Engineer: A protein surface rich in charged and polar side chains is already well served by water, so a binder has to repay every hydrogen bond it displaces. That is the problem on Cmr5, a bacterial CRISPR type III-B protein.

The target sequence is: MCGETIMSNNTMIRGLQQGRASFAYEYANQIDDKLKNKFKSLAKSFPMLVKTNGLGAAVAFLFSKKDKEMGMYKLVGDSIVEWLKKDDRYKNYGLERLTDLKSLAEGAIKLNSPEYRALTIEILAFFNWLRRFAEGLAEDKK

The starting nanobody is: QVQLVESGGGLVQAEGSLRLSCLVSGDGFDKYALGWYRQAPGKQREFVARIFTKITIYYADSVRGRFTISKDNSKKTLYLQMGSLQPEDTAVYYCRLKYGDTYWGQGTQVTVSS

Computed backbone of the complex, before any changes:
């Protein structure tokens, strides 16, 4: 019952939790069969990259490889951008403008410590769902 | 059941332009990854362009800068605007939809004369 807001059509908090999972599923479900395994591998490793090298470096890595591997790095990076653009949620984390992966990288390095930490936590929470669905859908033979 | 109907193919001279359309039946058009593939005689079907979200667009290197993929959610139609066409662009062009399952249209012939 928790998070559902019983009979209430609410709230940013409940919507955010369900929204993360729903968006991650829909995004992973659209990944080309040719890219599913590579997408899964990067989605699984990206959280560790964030934790060891920091959010800014991790996003810059995706951006530096955006034209590699048939666009797989761009697909992973854009998942973050698209999620944060939904309902302008990027403003909750102190970003002034978000249009693409480049603007995410530029914005992230300008954040103060609390903002940077909050954004990092959000991106890790999002990838918690994204990697799980990427794994499950890669196992699905259809 | 989802159905895809391509149109807009034909014969065009080199350096010309052509616009392909793909009408998609079914609900949830805005949630689908949509794309164009092509198959030249004697070759394997190859990727041309994909529109995943409104900002997530990817092109094969051979068409980047010459082709533009777009969609109109209200008309449930995917487009491929092809410019600076060359004889090597001659192929049957297929509309493709991916969301879990993959769906293909029947194709539309594009022939570029030199």
């Amino acid at each position: 019952m928790c998070g559902e807001t019983i009979m209430s059509n609410n709230t940013m908090i409940r919507g955010l939790q369900q929204g993360r999972a729903s968006f991650a599923y829909e995004y992973a479900n659209q990944i080309d069969d040719k890219l599913k395994n590579k997408f899964k591998s990067l989605a699984k490793s990206f959280p560790m990259l964030v934790k060891t090298n920091g959010l800014g470096a991790a996003v810059a890595f995706l951006f530096s490889k955006k034209d590699k591997e048939m666009g797989m790095y761009k697909l992973v990076g854009d998942s973050i951008v698209e999620w944060l653009k939904k309902d302008d949620r990027y403003k909750n984390y102190g970003l002034e403008r978000l249009t693409d992966l480049k603007s995410l990288a530029e914005g992230a390095i300008k954040l103060n410590s609390p903002e940077y930490r909050a954004l990092t936590i959000e991106i890790l929470a999002f990838f918690n769902w994204l990697r799980r669905f990427a794994e499950g859908l890669a196992e699905d033979k259809k | 059941q989802v159905q895809l109907v391509e149109s807009g193919g034909g014969l065009v001279q080199a350096e010309g332009s052509l616009r392909l359309s793909c009408l998609v039946s079914g609900d949830g058009f805005d949630k689908y990854a949509l794309g164009w593939y092509r198959q030249a005689p004697g070759k394997q079907r190859e990727f041309v362009a994909r529109i995943f979200t409104k900002i997530t667009i990817y092109y094969a290197d051979s068409v980047r800068g010459r082709f533009t993929i777009s969609k109109d959610n209200s008309k449930k139609t995917l487009y491929l605007q092809m410019g600076s066409l060359q004889p090597e662009d001659t192929a049957v062009y297929y509309c493709r939809l991916k969301y879990g399952d993959t769906y293909w249209g029947q194709g539309t012939q594009v022939t570029v004369s030199s």

Analyst: All structures and binding outcomes here are computed, not measured. Numbering runs sequentially along each chain, without an antibody scheme. The starting nanobody, our current lead, has no reliably modelled position on Cmr5, so its contacts are unknown.

Engineer: Do K98W and D101Q, together in the binder's CDR3, impair binding?

Analyst: Yes, predicted binding is impaired. Two charges go and a bulky ring arrives, but the placement stays uncertain and neither substitution can be blamed alone.

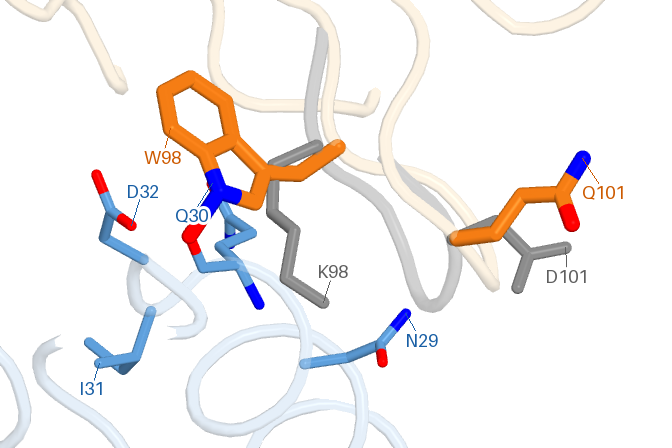
K98W and D101Q near target N29 to D32, with the old binder laid onto the new pose; old side chains are gray, new ones orange and target residues blue. In every panel, a dashed line is a polar contact in that particular model; the text goes by what most predictions agree on, which may be fewer bonds.

Engineer: Is G100F, in the same loop, an improvement?

Analyst: No, a predicted regression. Glycine allows backbone shapes that phenylalanine resists, which may matter, though there is no dependable pose to check.

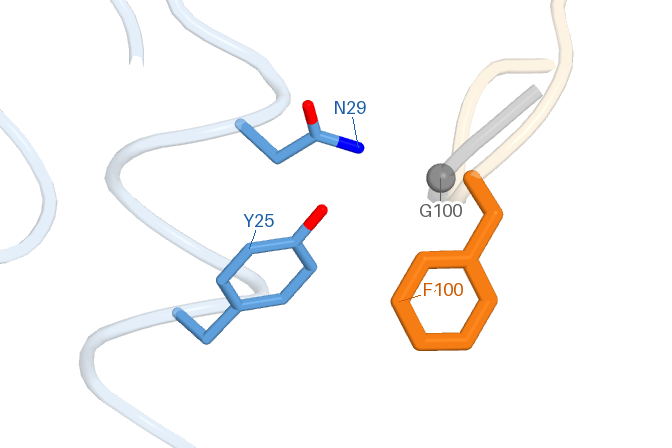
G100F near target Y25 and N29, with the old binder laid onto the new pose.

Engineer: Tell me if F52I, in CDR2, compromises binding.

Analyst: Yes, it is predicted to. A flat ring becomes a branched hydrophobe, and the docking remains unresolved.

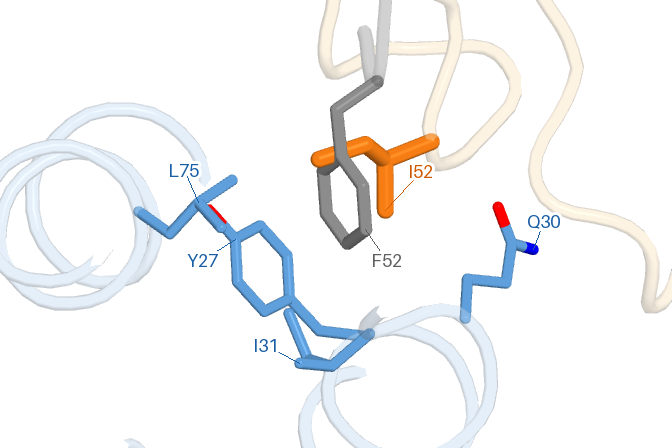
F52I beside target Y27, Q30, I31 and L75.

Engineer: Is binding diminished in the CDR3 mutant Y99M?

Analyst: Yes, diminished in the prediction. Methionine lacks tyrosine's ring and hydroxyl, but no trustworthy contacts show whether either loss is responsible.

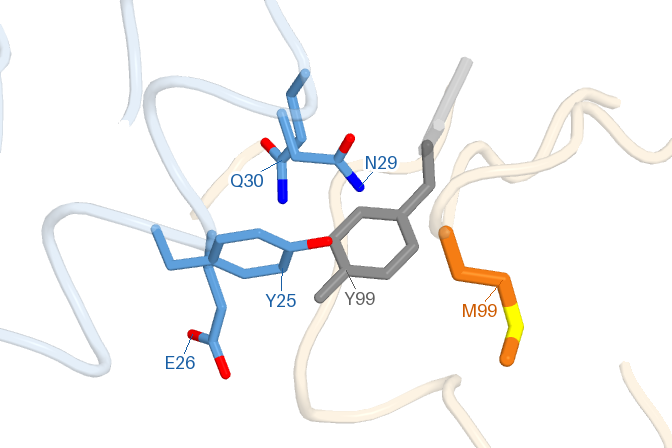
Y99M beside target Y25, E26, N29 and Q30.

Engineer: Does T56Y, in CDR2, leave binding unchanged?

Analyst: No, computed binding goes down. The much larger side chain may fit poorly, though without a settled pose that is a guess.

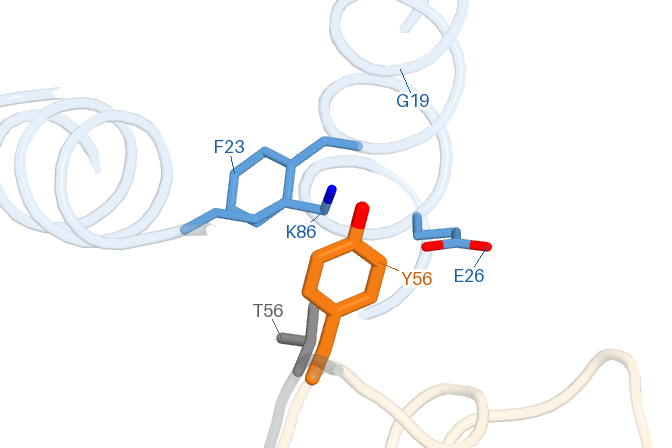
T56Y near target G19, F23, E26 and K86, with the old binder laid onto the new pose.

Engineer: Would R50F in CDR2 with Y99H in CDR3 hurt the binder's grip?

Analyst: Yes, the pair is expected to weaken it. The interface is still undefined, and the lost charge cannot be separated from the swapped ring.

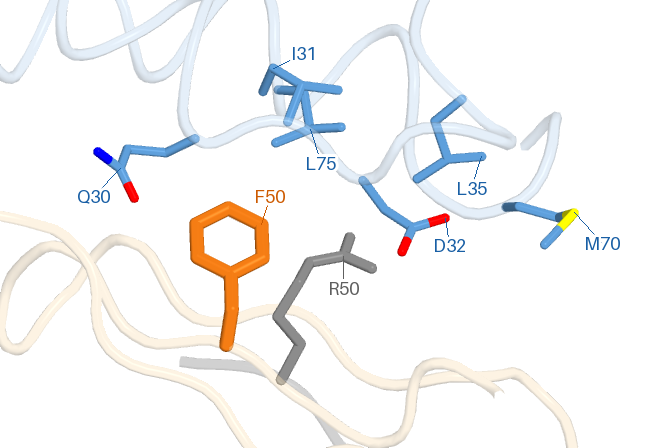
R50F among target Q30, I31, D32, L35, M70 and L75.

Engineer: Does F52T in CDR2 with T102D in CDR3 impair binding?

Analyst: Yes, modelled binding is impaired, again with no clear placement. Both mutants that remove binder F52 fare worse, although this one also adds an acid. The starting nanobody remains the current lead.

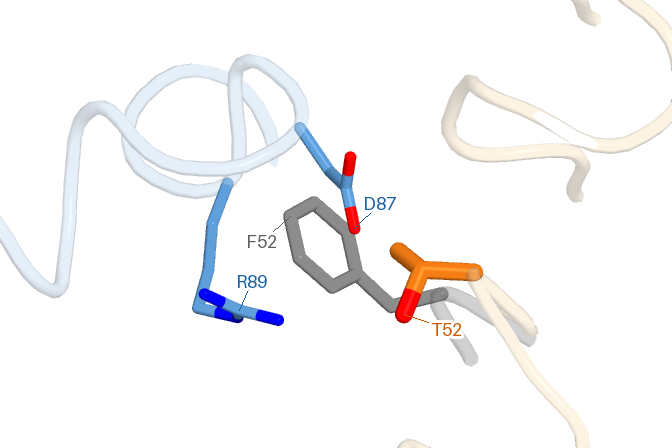
F52T near target D87 and R89, with the old binder laid onto the new pose.

Engineer: Does R96Y, at the base of CDR3, represent an improvement?

Analyst: Yes, a predicted improvement, and the complex now has a credible pose. Binder Y96 only grazes target D32, so direct contact hardly explains it. Replacing a long, charged side chain with a ring may help the loop settle. This mutant becomes the current lead.

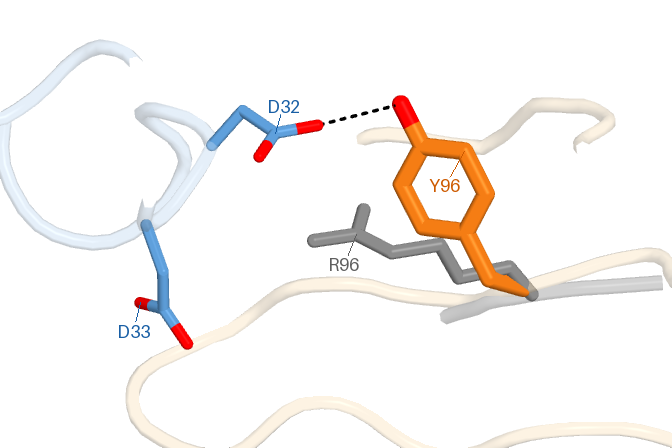
R96Y beside target D32 and D33.

Engineer: In that lead, binder K98 forms a salt bridge with target D33, hydrogen-bonds to the backbone of target N29 and lies against Q30 and I31. It also sits near the like charge of target K36. Tell me if K98N compromises binding.

Analyst: Yes, predicted binding is severely compromised, and the pose becomes unreliable again. Asparagine is short and neutral, so lysine's reach and salt bridge probably outweigh any repulsion from target K36.

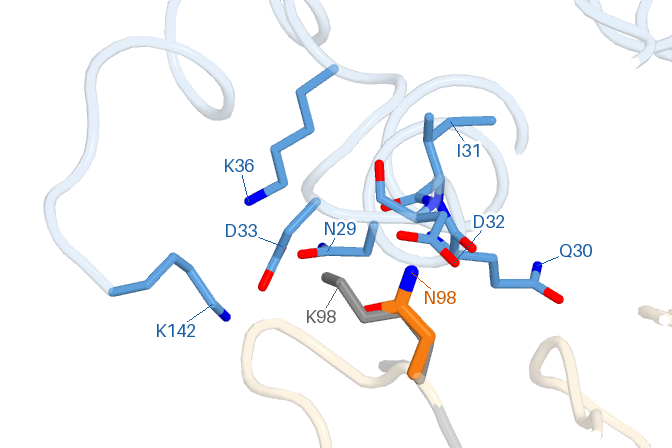
K98N laid onto the earlier design's pose, near target N29 to D33, K36 and K142.

Engineer: Binder T56 rests against target D78. Is binding diminished in the T56S mutant?

Analyst: No, it is predicted to be enhanced. Serine keeps that contact and adds a hydrogen bond to target D78. Dropping the methyl may let the hydroxyl turn toward the carboxylate, and a preference for small size would also fit the earlier tyrosine result. T56S joins R96Y in the current lead.

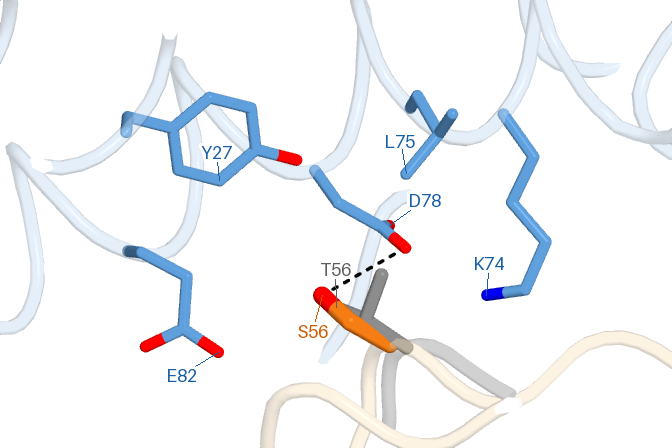
T56S among target Y27, K74, L75, D78 and E82.

Engineer: Binder T102 only brushes target D33. Does T102N leave binding unchanged?

Analyst: No, computed binding goes down. Asparagine gains a hydrogen bond to target D33, but target K141 loses both its salt bridge with binder D101 and its hydrogen bond to the binder's G100 backbone. The local gain seems to cost more next door.

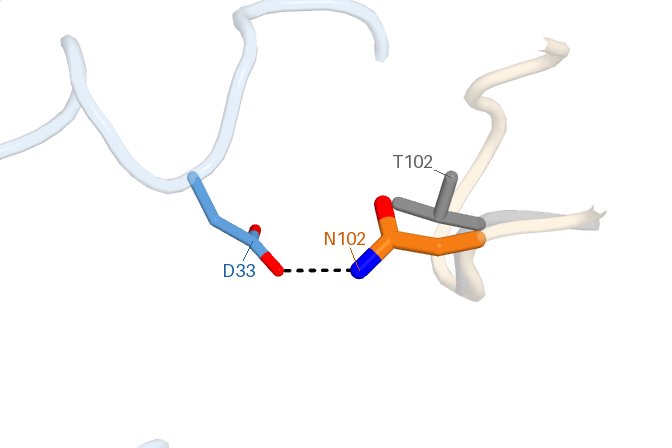
T102N beside target D33.

Engineer: Would D101G, replacing the binder's salt-bridge partner for target K141, hurt the grip?

Analyst: Yes, it is expected to weaken binding. Glycine makes no steady contact, and the binder's G100 backbone also lets go of target K141. Farther away, binder R50 leaves target L75, and binder Y58 loses its hydrogen bond to the backbone of target D67. A looser loop may shift the whole binder.

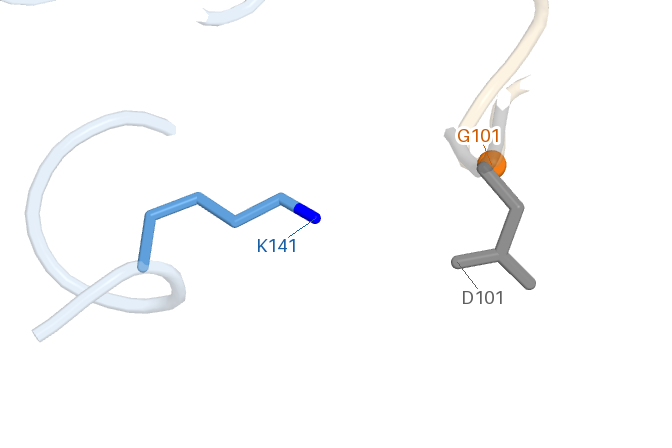
D101G beside target K141.

Engineer: Binder A33, in CDR1, hydrogen-bonds through its backbone to target Q30. Binder Y58, in CDR2, lies on target D67, M70 and G71, hydrogen-bonding to the backbones of D67 and G71. Do A33M and Y58F together impair binding?

Analyst: No, they greatly improve predicted binding, and both enter the current lead. Binder M33 keeps the backbone bond and adds packing against target Q30 and L75, while F58 keeps the ring's contacts without the hydroxyl's bonds. Binder F52 trades target Q30, I31 and L75 for E82, and binder I55 reaches target T99. Methionine may fill space that alanine leaves open, but neither substitution is tested alone, so the credit belongs to the pair.

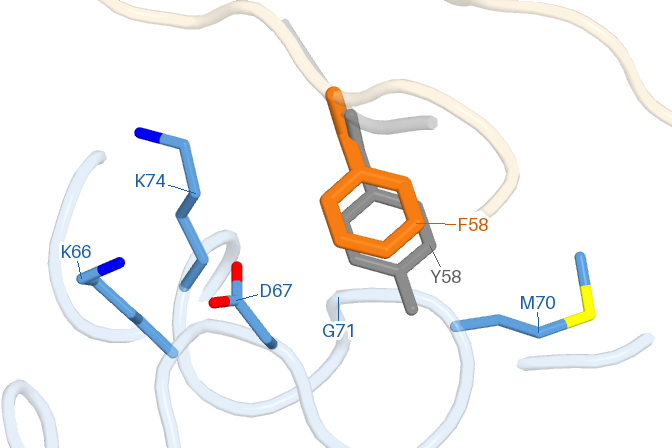
Y58F among target K66, D67, M70, G71 and K74.

Engineer: With binder F58 lying on target D67, M70 and G71, is F58W an improvement?

Analyst: No, a large predicted regression. Tryptophan keeps those contacts and even hydrogen-bonds to the backbone of target M70. However, binder F47 loses target M70, binder R50 loses its bond to the backbone of target G71, and binder I55 loses target T99. The larger ring probably pushes its neighbors off the surface.

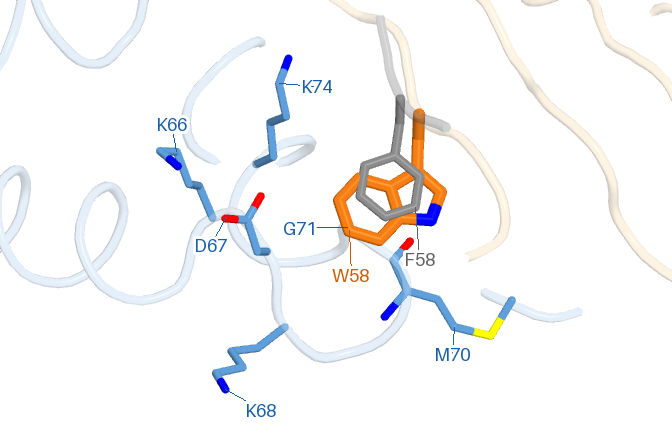
F58W among target K66, D67, K68, M70, G71 and K74.

Engineer: Binder T53, in CDR2, touches and hydrogen-bonds to target E82. Binder Y99 hydrogen-bonds to target E26 and covers E26, N29 and Q30. Tell me if T53S with Y99F compromises binding.

Analyst: No, predicted binding is about the same, so the current lead stays. Serine keeps the hydrogen bond without the packing, and phenylalanine keeps the packing without the hydrogen bond. Binder K31 gains a salt bridge with target E26, and binder F52 meets target F23, which may offset the losses.

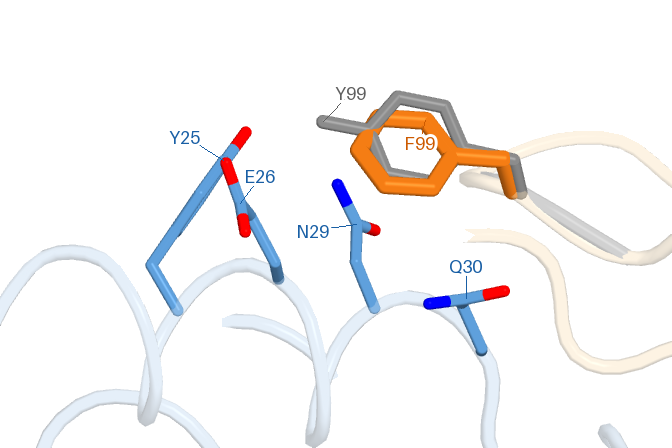
Y99F beside target Y25, E26, N29 and Q30.

Engineer: Binder G100 uses its backbone to hydrogen-bond with both the backbone and side chain of target N29. Is binding diminished in the G100D mutant?

Analyst: Yes, sharply diminished in the prediction. Aspartate loses those bonds and only skims target K141. Target Q30 loses its hydrogen bonds to the backbones of binder K31 and M33, along with its packing against M33. New contacts elsewhere from binder M33, F52 and I55 do not compensate. Since phenylalanine also fares worse here, this close backbone approach probably needs glycine.

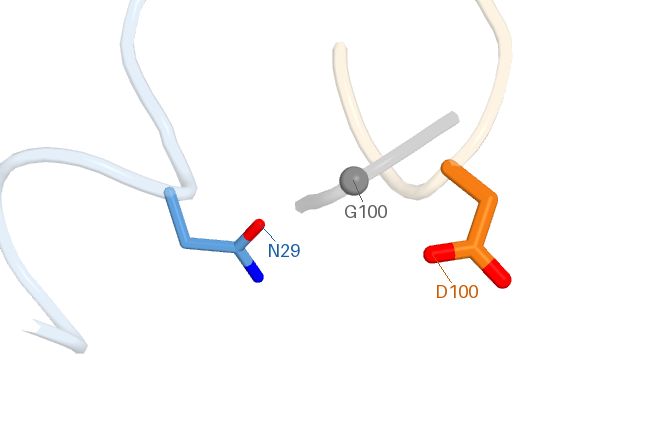
G100D beside target N29.

Engineer: Which design comes out best overall?

Analyst: The one carrying A33M, T56S, Y58F and R96Y. It has a confidently modelled interface and is predicted to bind far better than the start.

Its sequence is: QVQLVESGGGLVQAEGSLRLSCLVSGDGFDKYMLGWYRQAPGKQREFVARIFTKISIFYADSVRGRFTISKDNSKKTLYLQMGSLQPEDTAVYYCYLKYGDTYWGQGTQVTVSS

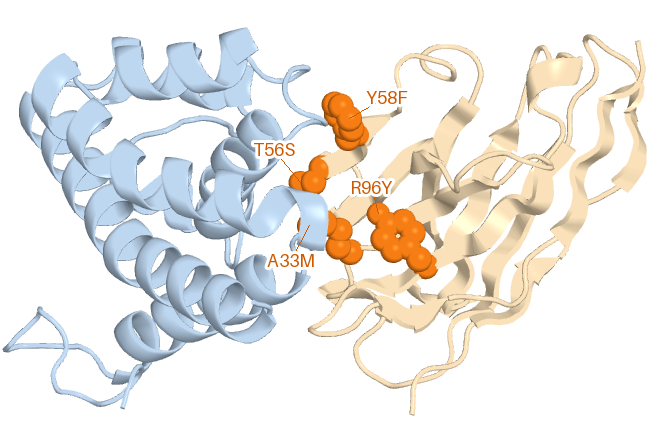
The whole final complex, with the target pale blue, the binder pale orange and the side chains that differ from the start as orange spheres.

Engineer: So what does this target want from a binder?

Analyst: The predictions favor backbone hydrogen bonds from binder K31, M33 and G100 to target Q30 and N29. Beside them, they favor lysine at binder position 98 to pair with target D33, and an aromatic ring at binder position 99, whose hydroxyl may be dispensable. Tyrosine is preferred to arginine at binder position 96, apparently indirectly.

In CDR2, they favor small hydroxyl side chains at 53 and 56, both hydrogen-bonding to target E82 in the final model, with binder F52 and I55 packing alongside. Binder M33 and F58 are favored as a pair, covering target L75 and the patch around M70 with help from binder R50 and F47. The framework adds polar links, from Y37 to target D32 and from R64 to target D67.

The predictions argue against large rings at binder position 56, tryptophan at 58, a side chain at 100, and giving up K98 or D101. They also disfavor gaining a hydrogen bond at the expense of neighboring contacts.